# Fitting a minibinder to an RNA 2',3'-cyclic phosphodiesterase

A surface rich in arginine poses an awkward chemical problem. Each side chain carries a positive charge that water stabilizes well, so a binder that covers it has to offer something in return. The site on RNA 2',3'-cyclic phosphodiesterase from Aminivibrio mixes many arginines with polar groups, aromatic rings and prolines.

The target sequence is: MSGAVVRSFVCIPLPEAVKRTVEKQTAVTCREYPGLKWVGKELYHITLKFCGEHPVSVLEKFRKKAEYFISVNRPGTIRLRLGVPGAFPGLDRARTFFVGVEGETGKLEQLASLVESAASAAGMEKESRPFHPHVTLARTRRPERLELPSFTMDKPVEWDAKTILWLKSELRPWGAEYSTLQEWPLL

The starting binder, a helical protein of 91 residues, is: MSGYFPPDSTPAERKKFLELVLKGSKQAVEMLKEFKKAGGKPESDDDFLFDYLADYFHDMPYIEYFAEFRSNPDTFDDFVKKAEEFLKEYQ

A model of the two together, with the target as the first chain:
Amino acid sequence: MSGAVVRSFVCIPLPEAVKRTVEKQTAVTCREYPGLKWVGKELYHITLKFCGEHPVSVLEKFRKKAEYFISVNRPGTIRLRLGVPGAFPGLDRARTFFVGVEGETGKLEQLASLVESAASAAGMEKESRPFHPHVTLARTRRPERLELPSFTMDKPVEWDAKTILWLKSELRPWGAEYSTLQEWPLL
Amino acid sequence: MSGYFPPDSTPAERKKFLELVLKGSKQAVEMLKEFKKAGGKPESDDDFLFDYLADYFHDMPYIEYFAEFRSNPDTFDDFVKKAEEFLKEYQ
Repeated sequence: MSGAVVRSFVCIPLPEAVKRTVEKQTAVTCREYPGLKWVGKELYHITLKFCGEHPVSVLEKFRKKAEYFISVNRPGTIRLRLGVPGAFPGLDRARTFFVGVEGETGKLEQLASLVESAASAAGMEKESRPFHPHVTLARTRRPERLELPSFTMDKPVEWDAKTILWLKSELRPWGAEYSTLQEWPLL
Repeated sequence: MSGYFPPDSTPAERKKFLELVLKGSKQAVEMLKEFKKAGGKPESDDDFLFDYLADYFHDMPYIEYFAEFRSNPDTFDDFVKKAEEFLKEYQ
């Protein structure tokens, strides 16, 4: 009971069709770089806030604050589209291979800021990095040079984000497993 | 300690990261034991342990610290030893 902590994060989920498109577009790279730690498509998401590990009392404070802030500042649906592949911090010593997210990213940043405010009010650690919306596809085990493919999408891949999810993250021998702590509609 | 951490990192950030490394590494070792007890066979123990830590730091701001720190030690044991040594210097 007391002393138990829950690892969690807040994200925008991707529709299944978008997940399949991203997976298809990365297939050649996955075969060329089998030594990377590839994220399964079922785990794709756009992170708004990593909450960390906190006891249930902090989680319940966060739940109340987030519900309030979102209800007062309900943003509506957010139109998003897939951007281009990239790597953090860059291609020469890549650590994270990702695809960018474009569209109404100003709304997305405002939403991330609301979630951050709720997290701060609940006593969670402040995020210091600039907001760069993306979908992580793989991580290198050591920094390495990557050659990124062009995604071959003839038309923009777009969707409406309608919810955010607050997910519990459990680490298993086979990888991370997510379960929903809360869903908040954006309408 | 230059080359082990992001250039713009502060001493407080480095200390927090190192504490998380030690916490996550203990969890990784326990997870490897559970995996083997259940009949699992990792390709290498070190790959399993480092993959667990990558998951542990996934979505954390400290993932960049992990990637930078990981670049230097050759083995998981050396990685943990380096973290323990550096943590003493930030006390």

All structures and outcomes here are computed rather than measured, so every effect on binding is a prediction. Each step changes the running best binder and is compared with it.

1. F35W enlarges a ring in the binder's first helix that rests on target P173. The change is expected to help and is kept. W35 meets the same proline, probably offering it a broader face, and binder D51 settles against target R141.

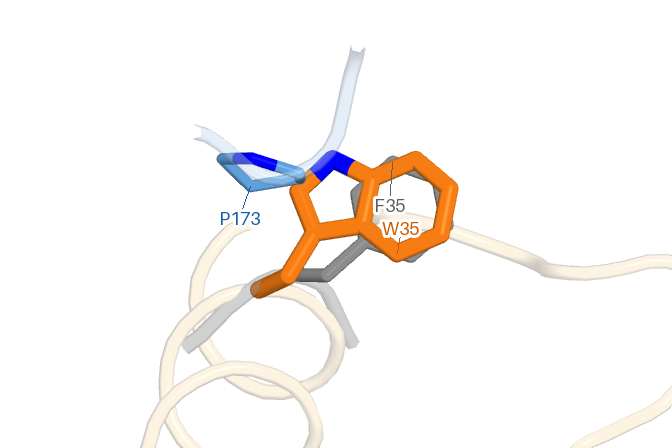
F35W beside target P173, with the old side chain gray, the new one orange and the target blue. Only one of the repeated predictions is pictured each time, with dashes for its possible hydrogen bonds; some don't hold up in repeat predictions, and the text doesn't count them.

2. K16L, A54P and R70N span three helices. K16 and A54 graze target E125 and K37, respectively, while R70 lies against the like-charged target R142. The set is expected to hurt badly and is dropped. No reliable pose emerges; proline may disrupt the second helix, though its effect is not isolated.

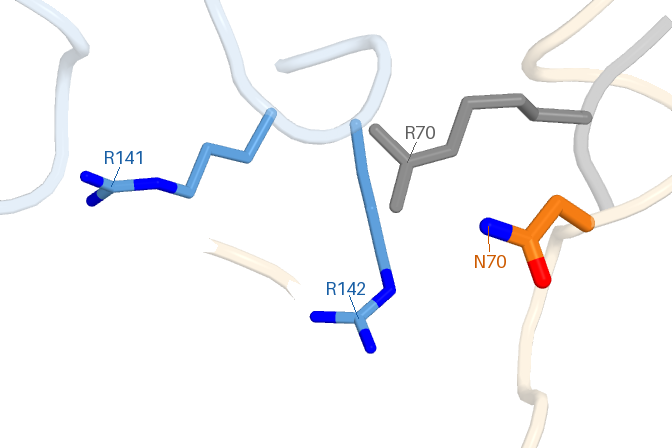
R70N near target R141 and R142, with the variant laid onto the earlier pose.

3. D55V, Y56Q and H58T alter the second helix, and E68D the third. On the target, D55 pairs with K37, Y56 touches L171, H58 meets T136 and R139, and E68 pairs with R95. Together they are expected to hurt, so none stays. V55 and Q56 touch target L171, T58 still bonds to target R139, and D68 switches to target R93. Losing an acid and the T136 contact may explain the cost.

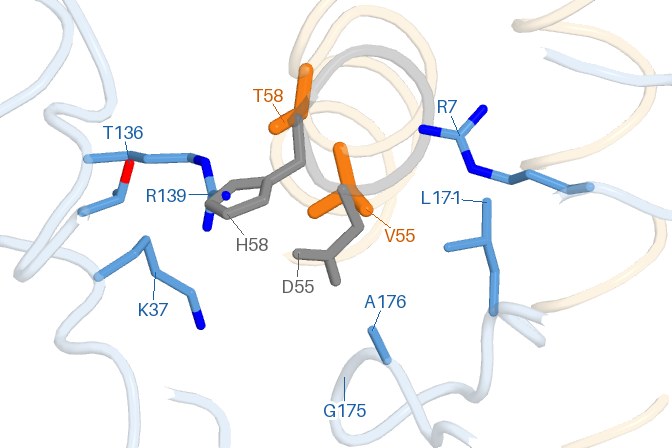
H58T and D55V among target R7, K37, T136, R139 and L171.

4. W35F shrinks the ring on target P173, while D51S and E68M remove acids paired with target R141 and R95. This combination is expected to hurt and is set aside. F35 touches target P173 and W174, S51 hydrogen-bonds to target K37, and M68 finds no lasting partner. Giving up the tryptophan probably contributes.

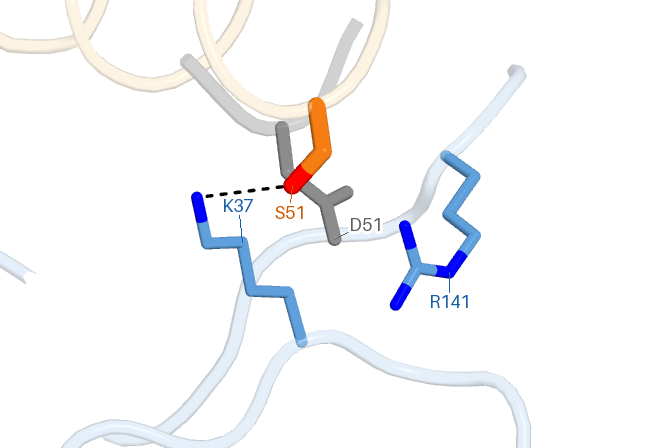
D51S beside target K37 and R141.

5. D51S replaces the second-helix acid touching target K37 and R141, and A67E lengthens a third-helix residue against target R95. The pair is expected to help and joins the running best. S51 hydrogen-bonds to target K37, E67 reaches target R95 and P143, and binder D55 gains a salt bridge to target R139. Glutamate's reach and charge plausibly suit this basic patch.

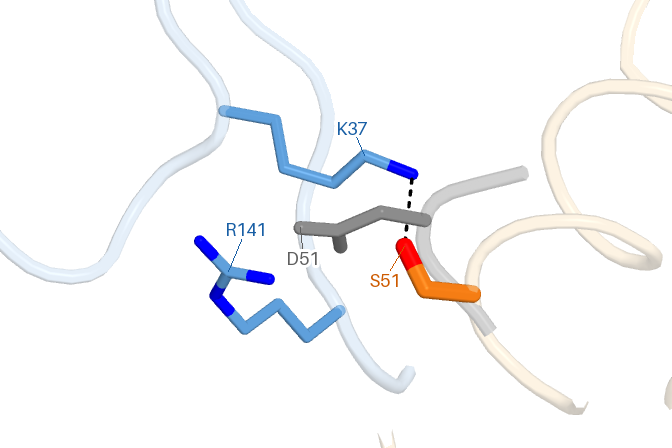
D51S with target K37 and R141.

6. E67A trims the side chain lying against target R95 and P143. The reversal is expected to hurt, so E67 stays. Alanine retains only target R95, and binder D55 loses its bridge to target R139. This isolates a benefit of glutamate in the current design.

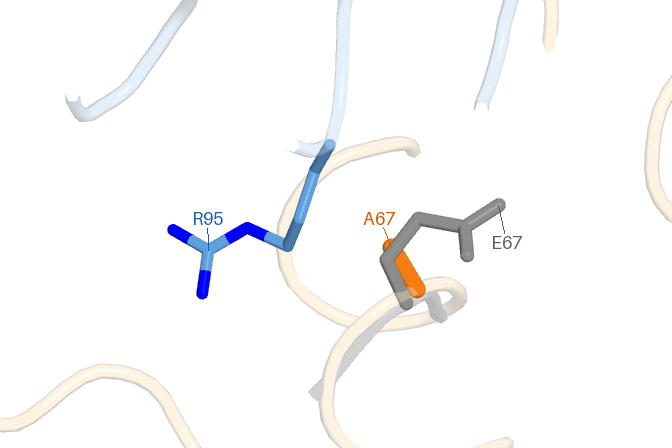
E67A near target R95, with the old binder laid onto the new pose.

7. S51D, D59N and I63L come together. S51 bonds to target K37, the loop residue D59 meets target F50, R129 and R139, and I63 in the third helix touches target R95. The changes are expected to hurt severely and are discarded. With no dependable pose, contacts cannot explain why, although removing D59's salt bridge to R139 is one candidate.

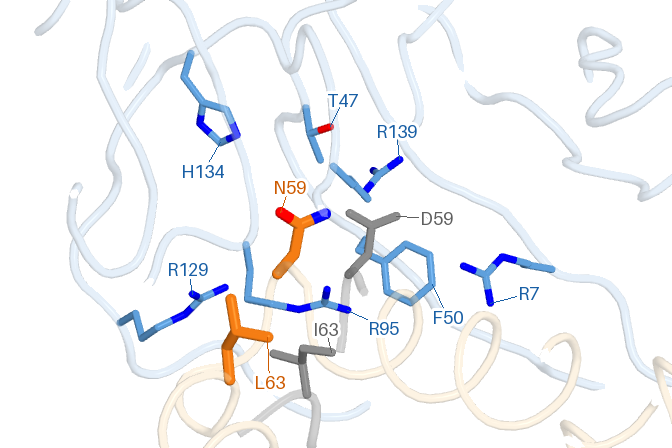
D59N and I63L amid target F50, R95, R129 and R139.

8. S51D and E67A restore starting residues at positions touching target K37 and target R95 and P143, while Y65D and E68Y replace third-helix residues without steady partners. All four carry forward, because the set is expected to help. The binder shifts: D51 bridges target K37 and R141, D65 and binder E13 pair with target R129, and A67 and Y68 rest on target F88 and P89. The new charge pairs and packing may outweigh the loss of E67.

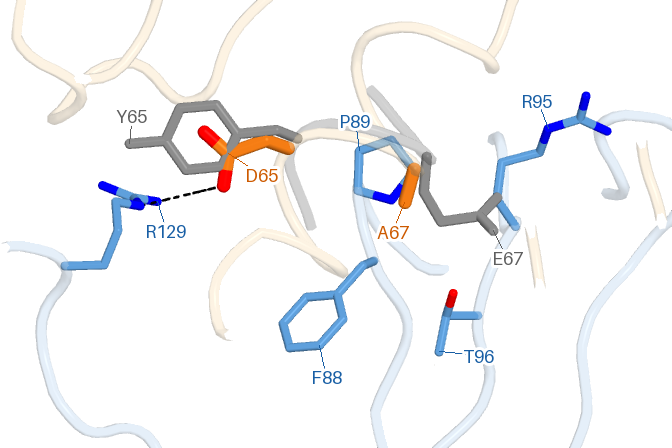
E67A and Y65D near target F88, R95 and R129, with the old binder laid onto the new pose.

9. P6I changes a loop residue skimming target R129, E64N and A67L replace two contacts with target F88, and R70K replaces a residue bonded to target R95 and R141. The group is expected to hurt, leaving the running best unchanged. In a shifted pose, N64 meets target R95, L67 just brushes it, and I6 and K70 lack stable contacts. Leaving F88 may be part of the cost.

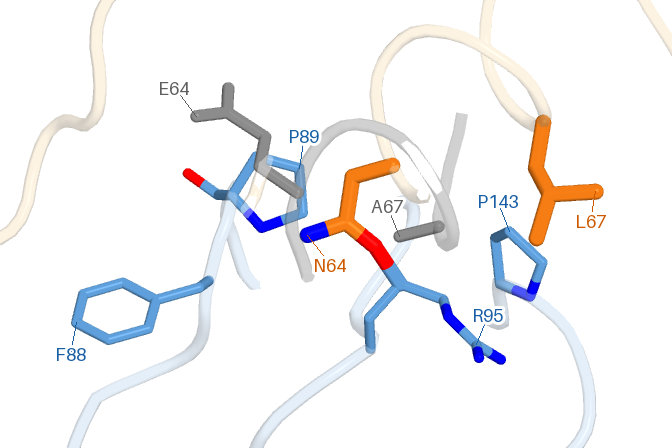
E64N and A67L near target F88 and R95, with the old binder laid onto the new pose.

10. D59N, M60S and I63L cover the loop and the start of the third helix. D59 now hydrogen-bonds to target H45, T47 and Y178, M60 lies on target F50, and I63 touches target T96. The trio is expected to make little difference and is not adopted. N59 preserves the bonds, S60 hardly reaches F50, and L63 moves to target F88. In this pose, position 59 apparently needs no charge.

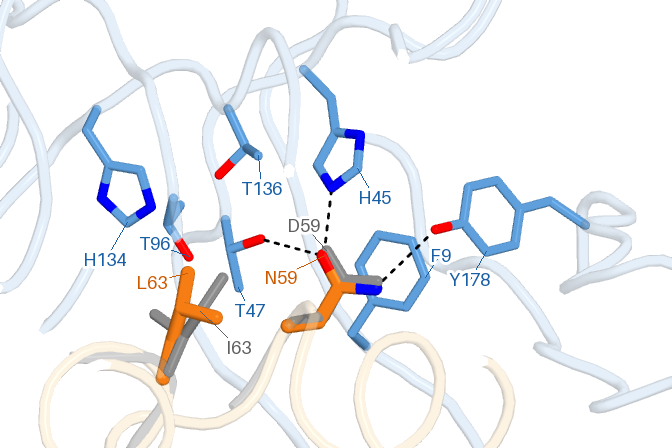
D59N and I63L with target H45, T47, T96 and Y178.

11. W35Y, D59Q, E64P and E84Q are combined. W35 covers target P173 and W174, D59 bonds to target H45, T47 and Y178, E64 touches target F88, and E84 in the fourth helix has no steady partner. These changes are expected to hurt greatly and are dropped. The pose shifts, and Y35 holds its contacts, but Q59 keeps only the T47 hydrogen bond and P64 leaves F88. Glutamine may be too long, and proline may distort the helix.

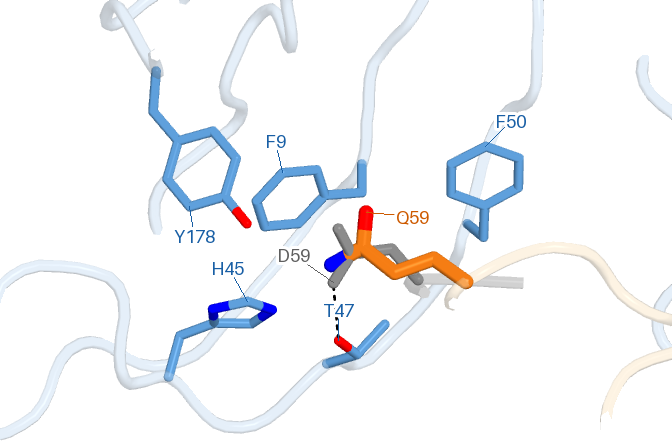
D59Q among target F9, H45, T47, F50 and Y178.

12. S2Y enlarges an unengaged residue near the binder's N terminus, while W35S and M60Y replace contacts with target P173 and W174 and with target F50. The set is expected to hurt substantially, so the running best stands. Y2 reaches the target loop from P89 to R93, but S35 scarcely meets P173 and Y60 loses F50. The added contacts seemingly cannot repay the lost hydrophobic packing.

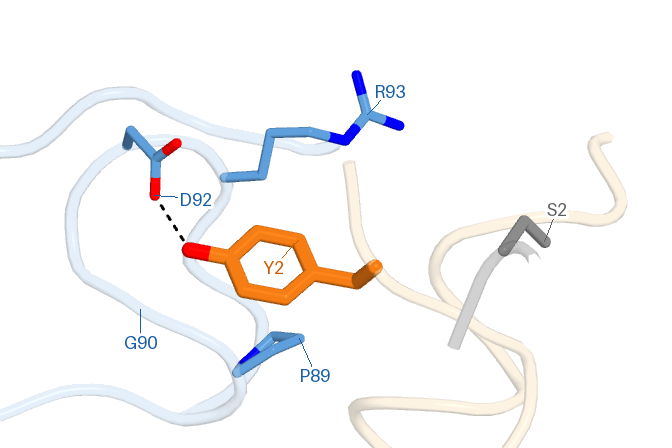
S2Y beside target P89, G90, D92 and R93, with the old binder laid onto the new pose.

13. H58E replaces the histidine against target T136 and R139, alongside D59N at target H45, T47 and Y178, and I63L at target T96. The three are expected to help and are kept. E58 hydrogen-bonds to T136 and forms a salt bridge with R139, N59 retains its bonds, and L63 meets target F88. Comparison with step 10 points to the new charge pair, although that step also changes M60.

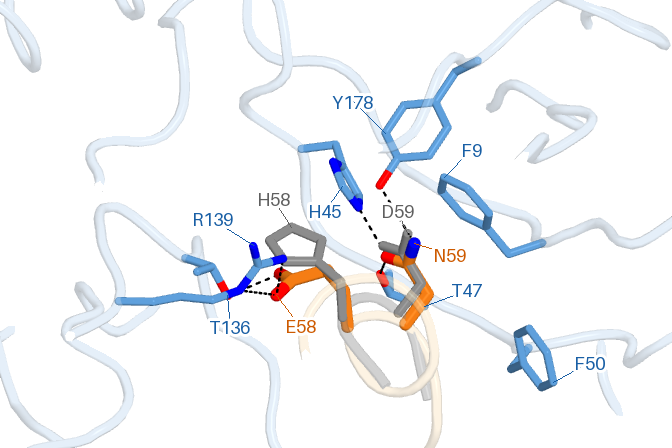
D59N and H58E among target H45, T47, T136, R139 and Y178.

14. F48N and D55E both fall in the second helix, where F48 rests on target P173 and D55 meets target R139, G175 and A176. The pair is expected to hurt sharply and is discarded. No convincing pose forms, so lost packing and a poorly fitting longer acid both remain possible causes.

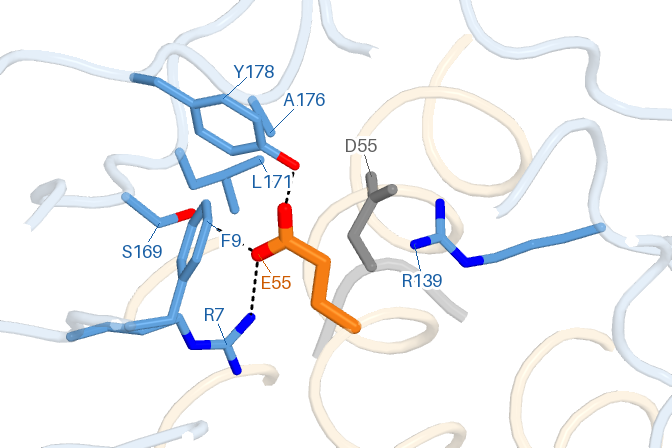
D55E near target R7, R139, L171 and A176.

15. E13N neutralizes a first-helix acid paired with target R129, and Y62F removes the hydroxyl from a loop residue against that arginine. Neither is kept, as together they are expected to hurt a great deal. Both still touch R129, and N13 bonds to target S128, but the salt bridge disappears, a plausible cause of the decline.

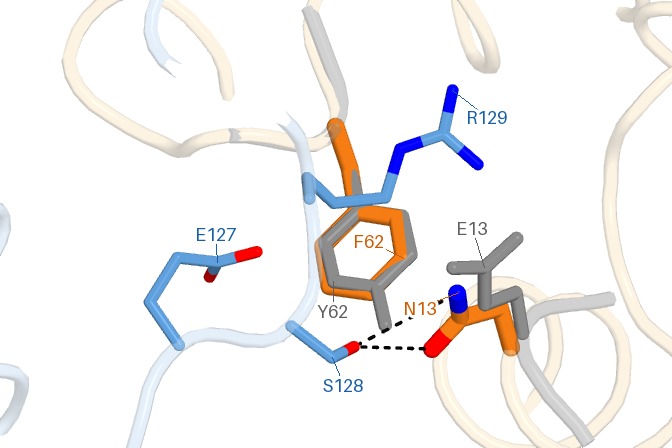
E13N and Y62F beside target E127, S128 and R129.

16. F48N alone puts a small polar group in place of the ring on target P173. It is expected to hurt badly, and F48 stays. Again there is no reliable pose, suggesting that this ring anchors the interface or supports the binder's fold. This change could account for step 14, leaving D55E's effect unknown.

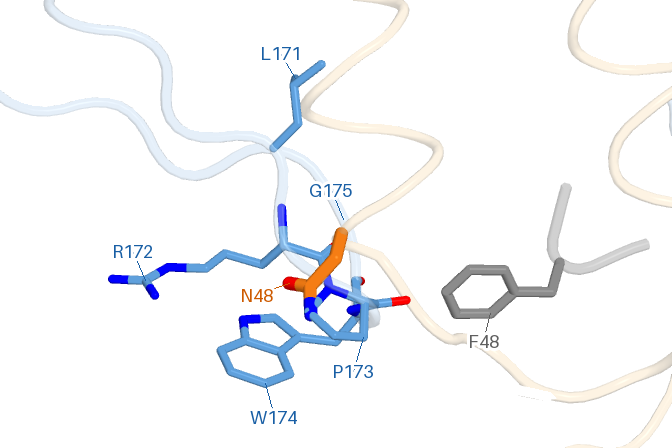
F48N near target L171, P173 and W174, with the variant laid onto the earlier pose.

The best design overall comes from step 13. It carries F35W, H58E, D59N, I63L, Y65D and E68Y, has a confidently modelled interface, and is predicted to bind far better than the start.

Its sequence is: MSGYFPPDSTPAERKKFLELVLKGSKQAVEMLKEWKKAGGKPESDDDFLFDYLADYFENMPYLEDFAYFRSNPDTFDDFVKKAEEFLKEYQ

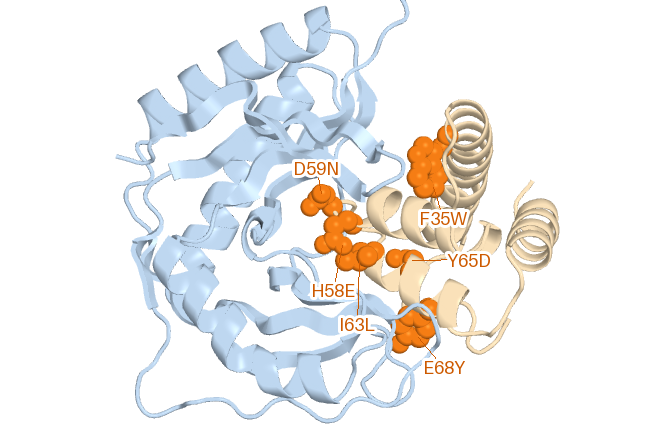
The final complex, with the target pale blue, the binder pale orange and side chains that differ from the start as orange spheres.

The predictions favor acids placed against the target's positive charges: binder E13 and D65 at target R129, D51 at target K37 and R141, and D55 and E58 at target R139. They also favor nonpolar packing, with aromatic W35 and F48 on target P173, M60 on target F50, L63 and A67 on target F88, and Y68 on target P89. In the final pose, binder position 59 suits a short hydrogen-bonding side chain, asparagine or aspartate, facing target H45, T47 and Y178.

The evidence is most direct for W35 and F48, since the other preferences rest on grouped changes or modelled contacts. The predictions argue against small polar replacements for those two rings and, less directly, against prolines in the contacting helices, a longer side chain at 59, or removing the acid at 13.